Q: What is the target?

A: It is a bacterial Fe/B12 periplasmic-binding domain-containing protein, and the sequence used may be just one domain of it.

Q: I have the target sequence as: MRICSFIPSATEIVYLLDQEDNLFGVTHECDFPYDAINKPNVVKSVFDNFENPTSEKINEIISERLKNGLGIYEIDEDVLKAANPDIIFTQQICEV
The starting design, a 93-residue minibinder, is: QERERFPEPLEREGDRLLVFEVLVMGRGGPRRRLIITASSLEDLLRILRRFFDALDAAEDRRALVISPTDLDELAPDEIEVVERDGVLYLRAA

Folding the sequences together gives this model.
């Protein structure tokens, strides 16, 4: 069984359930337990799409993404595909 | 409103529900969507442990297609399962 976790709390729960050997993907925010930092990272920085950006270009990208309500991270599809998960943990925000 | 691909931290509050979305993957992408809710970490661990036991008890890769019947057979007194619009909602019994 192959697990990817997009949520730090779900990563902790995978370890609490003794399923960490089935964990093949986490995010950059998954730093607990410490072993989680050794798992493949299924997100990447949007700055990886730019070659040697200037400080001004970096600030422009950050400002534009903030205006659109976007973070600076996106799914690393190659890492996720290699992880080949059977199960993905995410979080749905309730709208009540 | 649709969420971005980046997760938010799970809050642990006495009055708040723990809510997880679990995607069960097939060859062509997500095959099944589960919403797991619990009022405590203990209940959440119980639901997820039984969920993993159900997956391990399945005969093949098609165990990734979870149904209410599959969960009821393995944990009839421990997990409530409701299917609504193709989504399975799980909570402690």
């Amino acid at each position: 069984m192959r697990i990817c976790s997009f949520i730090p709390s779900a990563t902790e729960i995978v370890y609490l359930l003794d399923q960490e050997d089935n964990l093949f993907g986490v995010t950059h925010e998954c730093d607990f337990p410490y072993d989680a930092i050794n798992k493949p990272n299924v997100v990447k920085s949007v700055f990886d799409n730019f070659e040697n950006p200037t400080s001004e270009k970096i600030n422009e990208i950050i400002s534009e993404r903030l205006k659109n309500g976007l973070g600076i991270y996106e799914i690393d599809e190659d890492v996720l595909k290699a992880a080949n998960p059977d199960i993905i943990f995410t979080q749905q925000i309730c709208e009540v | 409103q649709e969420r971005e691909r980046f997760p938010e931290p799970l809050e642990r509050e006495g009055d708040r529900l723990l809510v997880f979305e679990v995607l069960v993957m097939g060859r062509g992408g997500p095959r099944r969507r589960l919403i797991i809710t619990a009022s405590s970490l203990e209940d959440l661990l119980r639901i997820l442990r039984r969920f993993f036991d159900a997956l391990d008890a399945a005969e093949d890769r098609r165990a990734l297609v979870i149904s209410p019947t599959d969960l009821d057979e393995l944990a009839p007194d421990e997990i409530e399962v409701v299917e609504r619009d193709g989504v399975l909602y799980l909570r402690a019994a």
Where does it sit?

A: Binder strand 2 pairs with the target backbone at D86, I88 and T90. Binder helix 1 covers a largely hydrophobic patch that includes target M1, I13, L16, L17, I87 and F89. All structures and binding effects here, however plausible, are computed rather than measured.

Q: Should I expect E4K/M25I to leave binding intact, or change it?

A: Change it, for the worse, by prediction. Binder E4, in the N-terminal loop, has no steady contact, while M25, on strand 2, lies against target P85, D86 and I88. The variant has no reliable pose, so neither mutation can be singled out. The starting design remains the parent sequence, the best so far, on which each round builds.

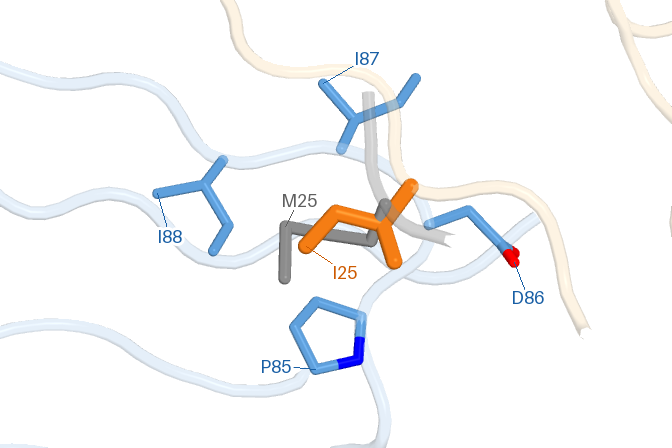
M25I near target P85, D86, I87 and I88, with the old side chain gray, the new one orange and target residues blue. Throughout, dashed lines are the polar contacts of just the one model drawn; the text goes by what most predictions agree on, which may be fewer bonds.

Q: Does the R33F variant outperform the parent sequence?

A: No, it is predicted to underperform. Binder R33, on strand 3, only grazes target Q92. Phenylalanine finds no lasting partner and the pose shifts, though so faint a lost contact hardly explains the drop.

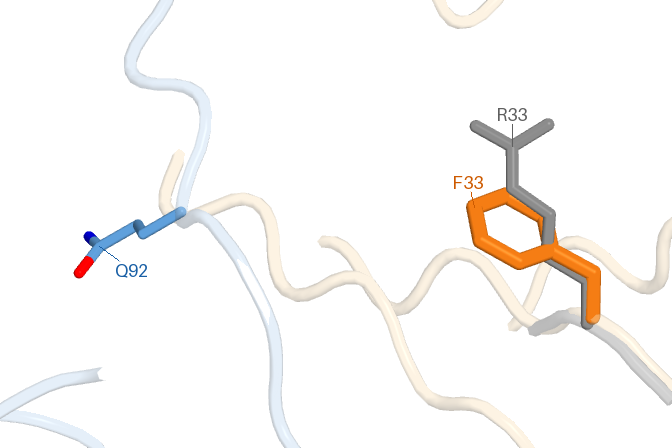
R33F beside target Q92.

Q: If the binder carried M25L, would its binding get stronger?

A: No, it is expected to weaken instead. Leucine keeps methionine's packing and its backbone hydrogen bond to target D86. However, binder L48 trades target L17 for I13, and binder F52 leaves target I87. The branched side chain may subtly alter how the helix sits.

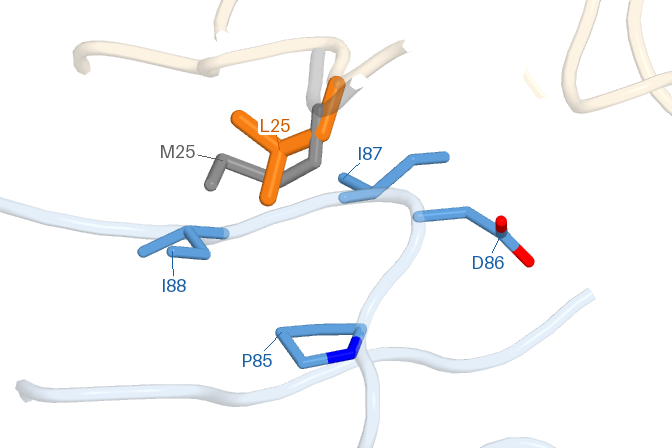
M25L with target P85, D86, I87 and I88.

Q: I need a binder at least as good as the parent sequence. Does E4Y/P7I clear that bar?

A: Yes, and surpasses it in the predictions. Neither loop position had a steady contact before. Now the pose shifts: binder Y4 rests on target L16, and binder I7 packs against target S9, E12 and I13 while its backbone hydrogen-bonds to E12. Isoleucine has the backbone NH that proline lacks, which may help anchor the loop. Binder R5 also reaches target E12, D31 and F32. The mutations share the credit, and both enter the parent sequence.

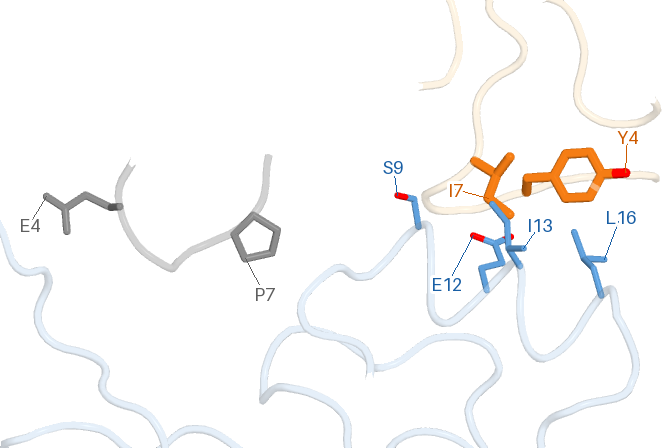
E4Y/P7I near target S9, E12, I13 and L16, with the old binder laid onto the new pose.

Q: Should I expect F6Y/R61G to change binding?

A: No, it is predicted to stay intact. In the binder loop, Y6 gives up phenylalanine's contact with target F32 but hydrogen-bonds to target D31. On helix 1, G61 loses arginine's packing on target M1 and salt bridge to target D86. Gains and losses may cancel, and the parent sequence stays.

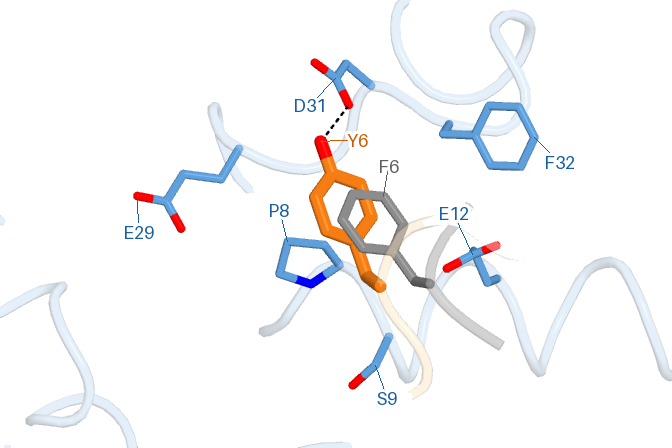
F6Y among target P8, S9, E12, D31 and F32.

Q: Does E59K outperform the parent sequence?

A: No, their predicted binding is alike. Binder E59, on helix 1, has no steady contact, and lysine merely brushes target M1 and D86. Binder R61 meanwhile loses its salt bridge to target D86. The mutation is not kept.

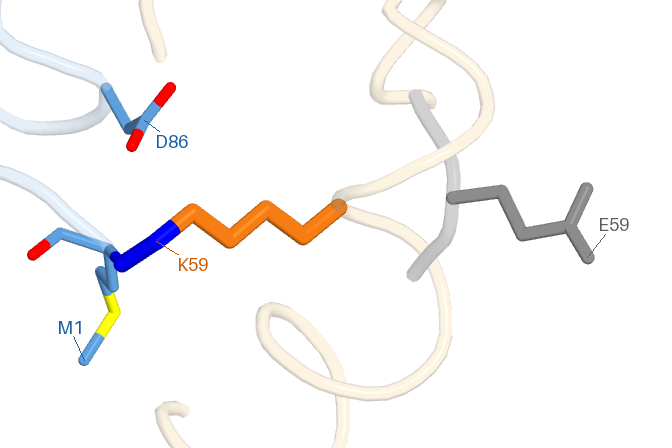
E59K near target M1 and D86, with the old binder laid onto the new pose.

Q: Would F6Y/E21D make binding stronger?

A: No, modelled binding stays about the same. Binder Y6 again hydrogen-bonds to target D31, this time keeping target F32. On strand 2, the shorter D21 touches target I93 instead of T90 and Q92, but retains the backbone pairing with T90. The extra hydrogen bond brings no evident net gain, and neither mutation is kept.

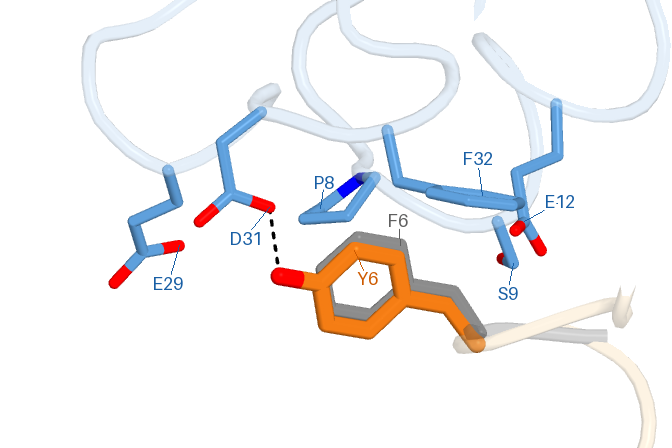
F6Y with target P8, S9, D31 and F32.

Q: Is F6L/M25K at least as good as the parent sequence?

A: No, it is predicted to fall far short. Binder L6 loses the ring's contacts with target P8, S9 and F32, and its neighbors R5 and I7 lose their backbone bonds to target E12. Binder K25 forms a salt bridge with target D86 but abandons P85 and I88. The new charge pair apparently cannot offset these losses, though either mutation could be responsible.

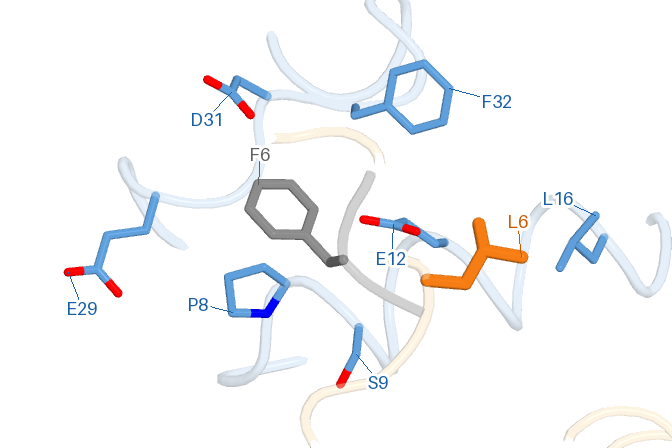
F6L near target P8, S9, E12 and F32.

Q: Should I expect I7M/E21Q to leave binding intact?

A: No, expect a change for the worse. Binder Q21 keeps glutamate's contacts with target T90 and Q92. Binder M7, however, loses isoleucine's hold on target S9, E12 and I13, and binder F6 comes away from target P8 and F32. A loosened loop is the likelier cause.

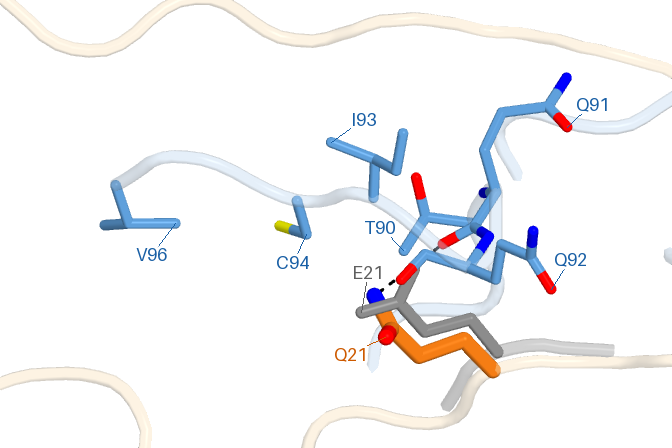
E21Q beside target T90, Q91, Q92 and I93.

Q: Does R3W/F20W/M25P outperform the parent sequence?

A: No, it underperforms in the predictions. Binder W3, like the loop arginine it replaces, only skims the target. On strand 2, W20 adds target F89 and Q92 to phenylalanine's contacts with S9, A10 and I13. Binder P25 has no backbone NH, and both the hydrogen bond to target D86 and the packing on P85 and I88 disappear. That could outweigh the larger ring's gains.

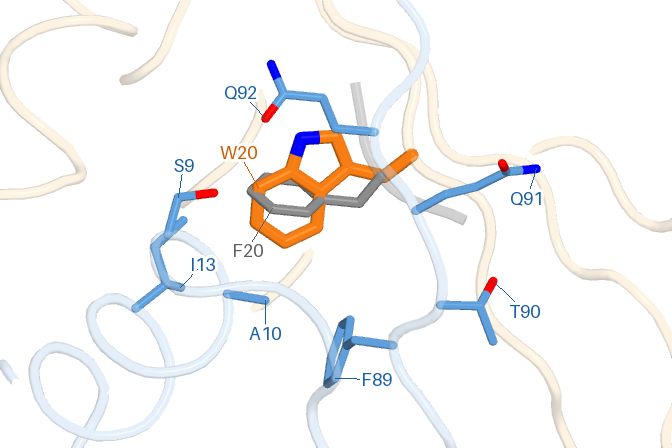
F20W with target S9, A10, I13, F89 and Q92.

Q: If the binder carried Y4W/L44E/R62H, would it bind more strongly?

A: No, predicted binding weakens greatly. Binder W4 loses tyrosine's contact with target L16. On helix 1, E44 presses a charge against hydrophobic target I13, which leucine only grazed. In the loop after that helix, H62 loses arginine's hydrogen bonds to target N84 and P85 and its salt bridge to D86. Any of these could contribute.

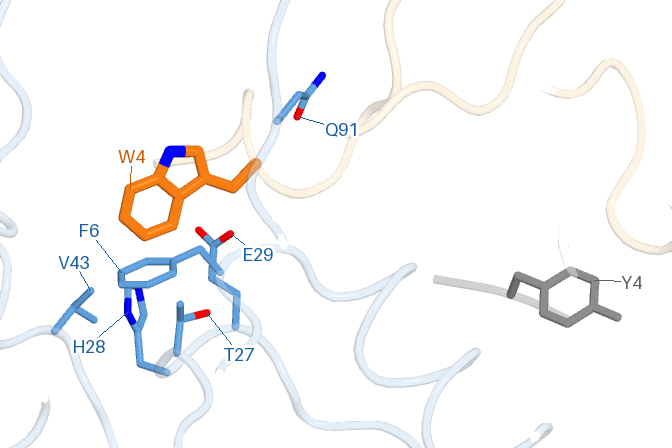
Y4W with target F6, T27, H28, E29, V43 and Q91, the old binder laid onto the new pose.

Q: Does E21L/L45I/D56N at least match the parent sequence?

A: No, it is predicted to fall short. Binder L21 keeps glutamate's contacts, and on helix 1, N56 gains a hydrogen bond to target Q19 where aspartate just brushed target M1. But binder I45 keeps only target L16, losing L17, from which binder L48 and R49 also withdraw. Poorer coverage of that leucine is a plausible cause.

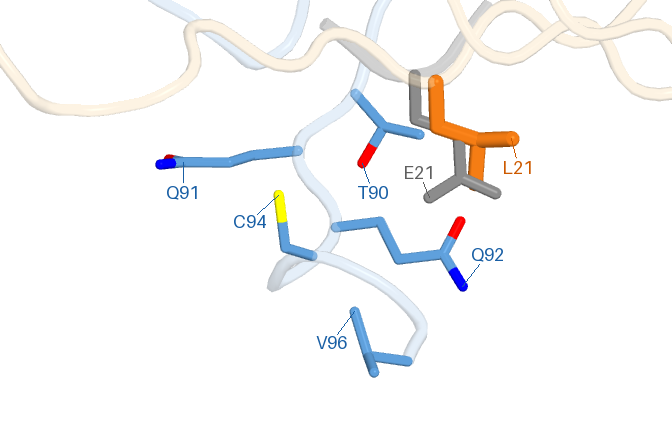
E21L beside target T90, Q91 and Q92.

Q: Should I expect R5E/I7V to change binding?

A: Yes, for the worse, by prediction. Binder R5 has a salt bridge to target D31, packing on F32 and a backbone bond to E12. Glutamate keeps none of them, perhaps repelled by those acidic residues. The smaller binder V7 also loses isoleucine's contacts, so the loop largely lets go, and the blame cannot be divided.

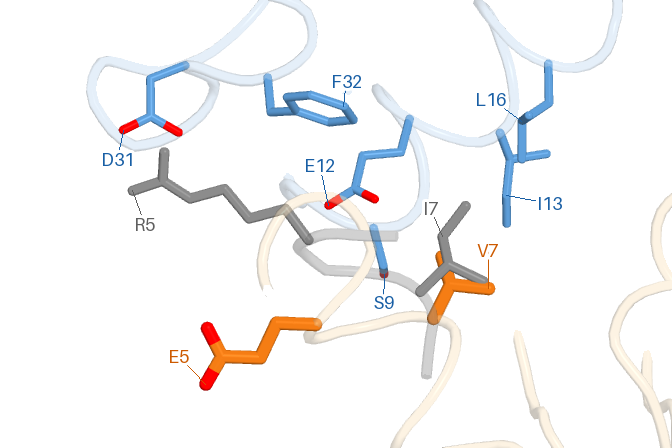
R5E/I7V near target S9, E12, I13, D31 and F32.

Q: Does E21A outperform the parent sequence?

A: No, they are predicted to perform alike. Binder A21 loses contact with target Q92 but still pairs with the backbone of target T90. This suggests that the main chain matters more here than the side chain. The parent sequence is unchanged.

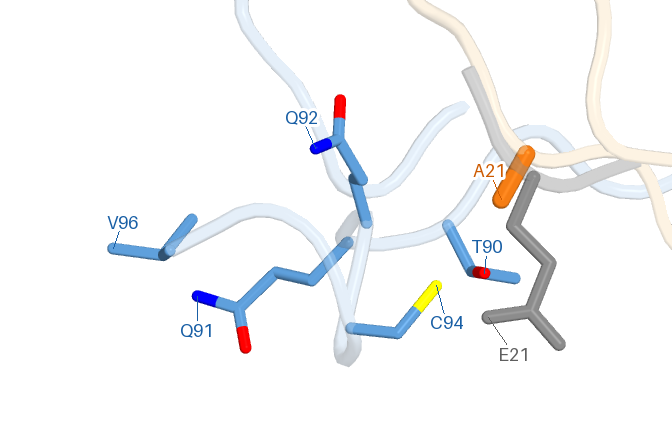
E21A beside target T90, Q91 and Q92.

Q: If the binder carried F51L/L55V/E59K, would binding get stronger?

A: Yes, it is expected to get stronger. All three lie on helix 1. Binder position 51 has no steady contact before or after, V55 adds target I87 to leucine's contact with M1, and K59 now forms a salt bridge with target D86, as binder R61 loses its own. E59K alone made no difference, so the smaller neighbors may let the helix settle and bring lysine within reach. All three are carried forward.

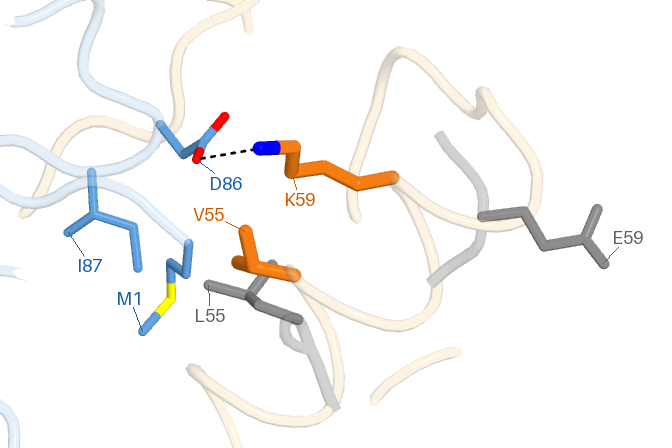
L55V/E59K with target M1, D86 and I87.

Q: I need to match this new parent sequence. Does I7Y/L23K clear that bar?

A: No, it falls short in the predictions. Binder Y7 loses isoleucine's contacts with target E12 and I13, and binder R5 and F6 lose their backbone bonds to E12. On strand 2, K23 still pairs with target I88 but lacks leucine's packing on T90. The loop again seems sensitive to position 7, though lysine may contribute.

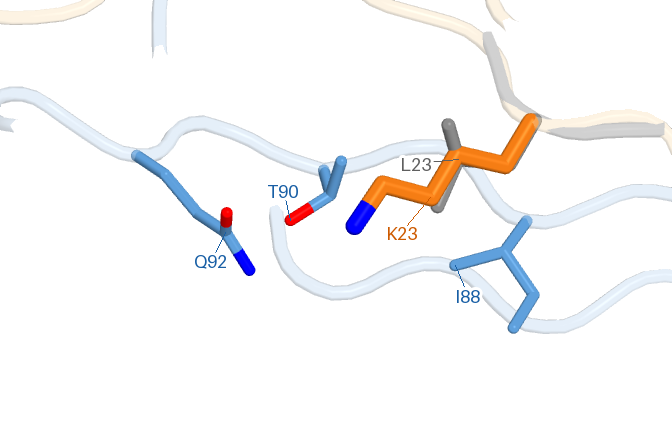
L23K near target I88, T90 and Q92.

Q: Should I expect V22I to leave binding intact, or change it?

A: Change it, for the better, by prediction. Both side chains on binder strand 2 lie against target F89. Isoleucine keeps the branching that suits a strand, and its extra carbon may fill that space more snugly. Elsewhere, binder R31 gains a hydrogen bond to the backbone of target P85, while binder M25 loses its packing. V22I joins the parent sequence.

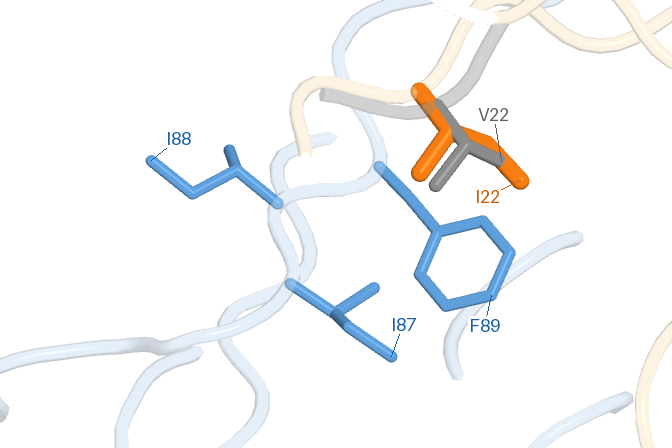
V22I with target I87, I88 and F89.

Q: Does F6H/E21P outperform the parent sequence?

A: No, it is predicted to underperform. Binder H6 hydrogen-bonds to target D31 but loses F32. Binder E21 by now hydrogen-bonds to target T90 and Q91, whereas proline keeps only a backbone bond to T90, and binder V19 unpairs from target I93. Other replacements at 21 were tolerated, so proline may be fraying the strand pairing, though histidine is not cleared.

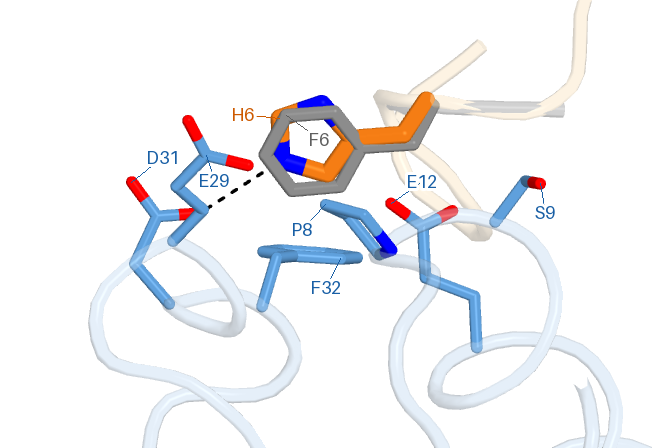
F6H among target P8, S9, E12, D31 and F32.

Q: Would F6H/E21P/A92P strengthen binding?

A: No, modelled binding again weakens relative to the parent sequence. Binder position 92, on strand 5, has no steady target contact as alanine or proline. Binder H6 repeats its exchange of target F32 for D31, and the pairing with target Q91 and I93 is lost again.

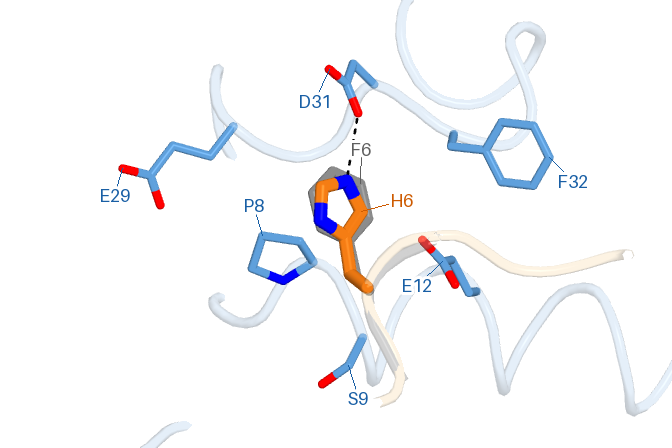
F6H near target P8, S9, E12, D31 and F32.

Q: Which design is best overall?

A: The one carrying E4Y/P7I/V22I/F51L/L55V/E59K. It is predicted to bind far better than the start, with a confidently modelled interface. Its sequence is: QERYRFIEPLEREGDRLLVFEILVMGRGGPRRRLIITASSLEDLLRILRRLFDAVDAAKDRRALVISPTDLDELAPDEIEVVERDGVLYLRAA

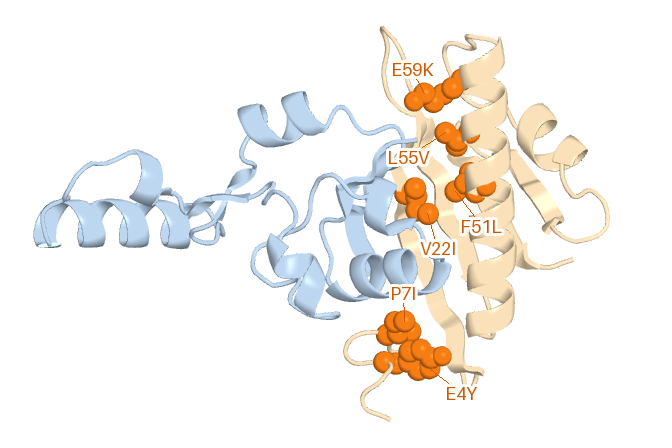
The whole final complex, with the target pale blue, the binder pale orange and side chains that differ from the start as orange spheres.

Q: What does this target want from a binder?

A: The predictions favor three regions of contact. In the binder's N-terminal loop, they favor Y4 against target L16, a positive R5 by target D31, phenylalanine or tyrosine at 6 over target P8 and S9, and isoleucine at 7 against target I13, with backbone bonds to target E12.

On binder strand 2, they favor unbroken backbone pairing, an aromatic F20 against target A10 and I13, isoleucine at 22 against target F89, and retaining L23 and M25. Position 21 tolerates alanine.

On binder helix 1, they favor hydrophobic L45, L48, F52 and V55 over target M1, L17, I87 and F89, with K59 reaching target D86 when L51 and V55 accompany it.

They disfavor replacing binder I7 or M25, prolines in the pairing strand, and acidic residues at 5 or 44, although most of those warnings come from combined mutations.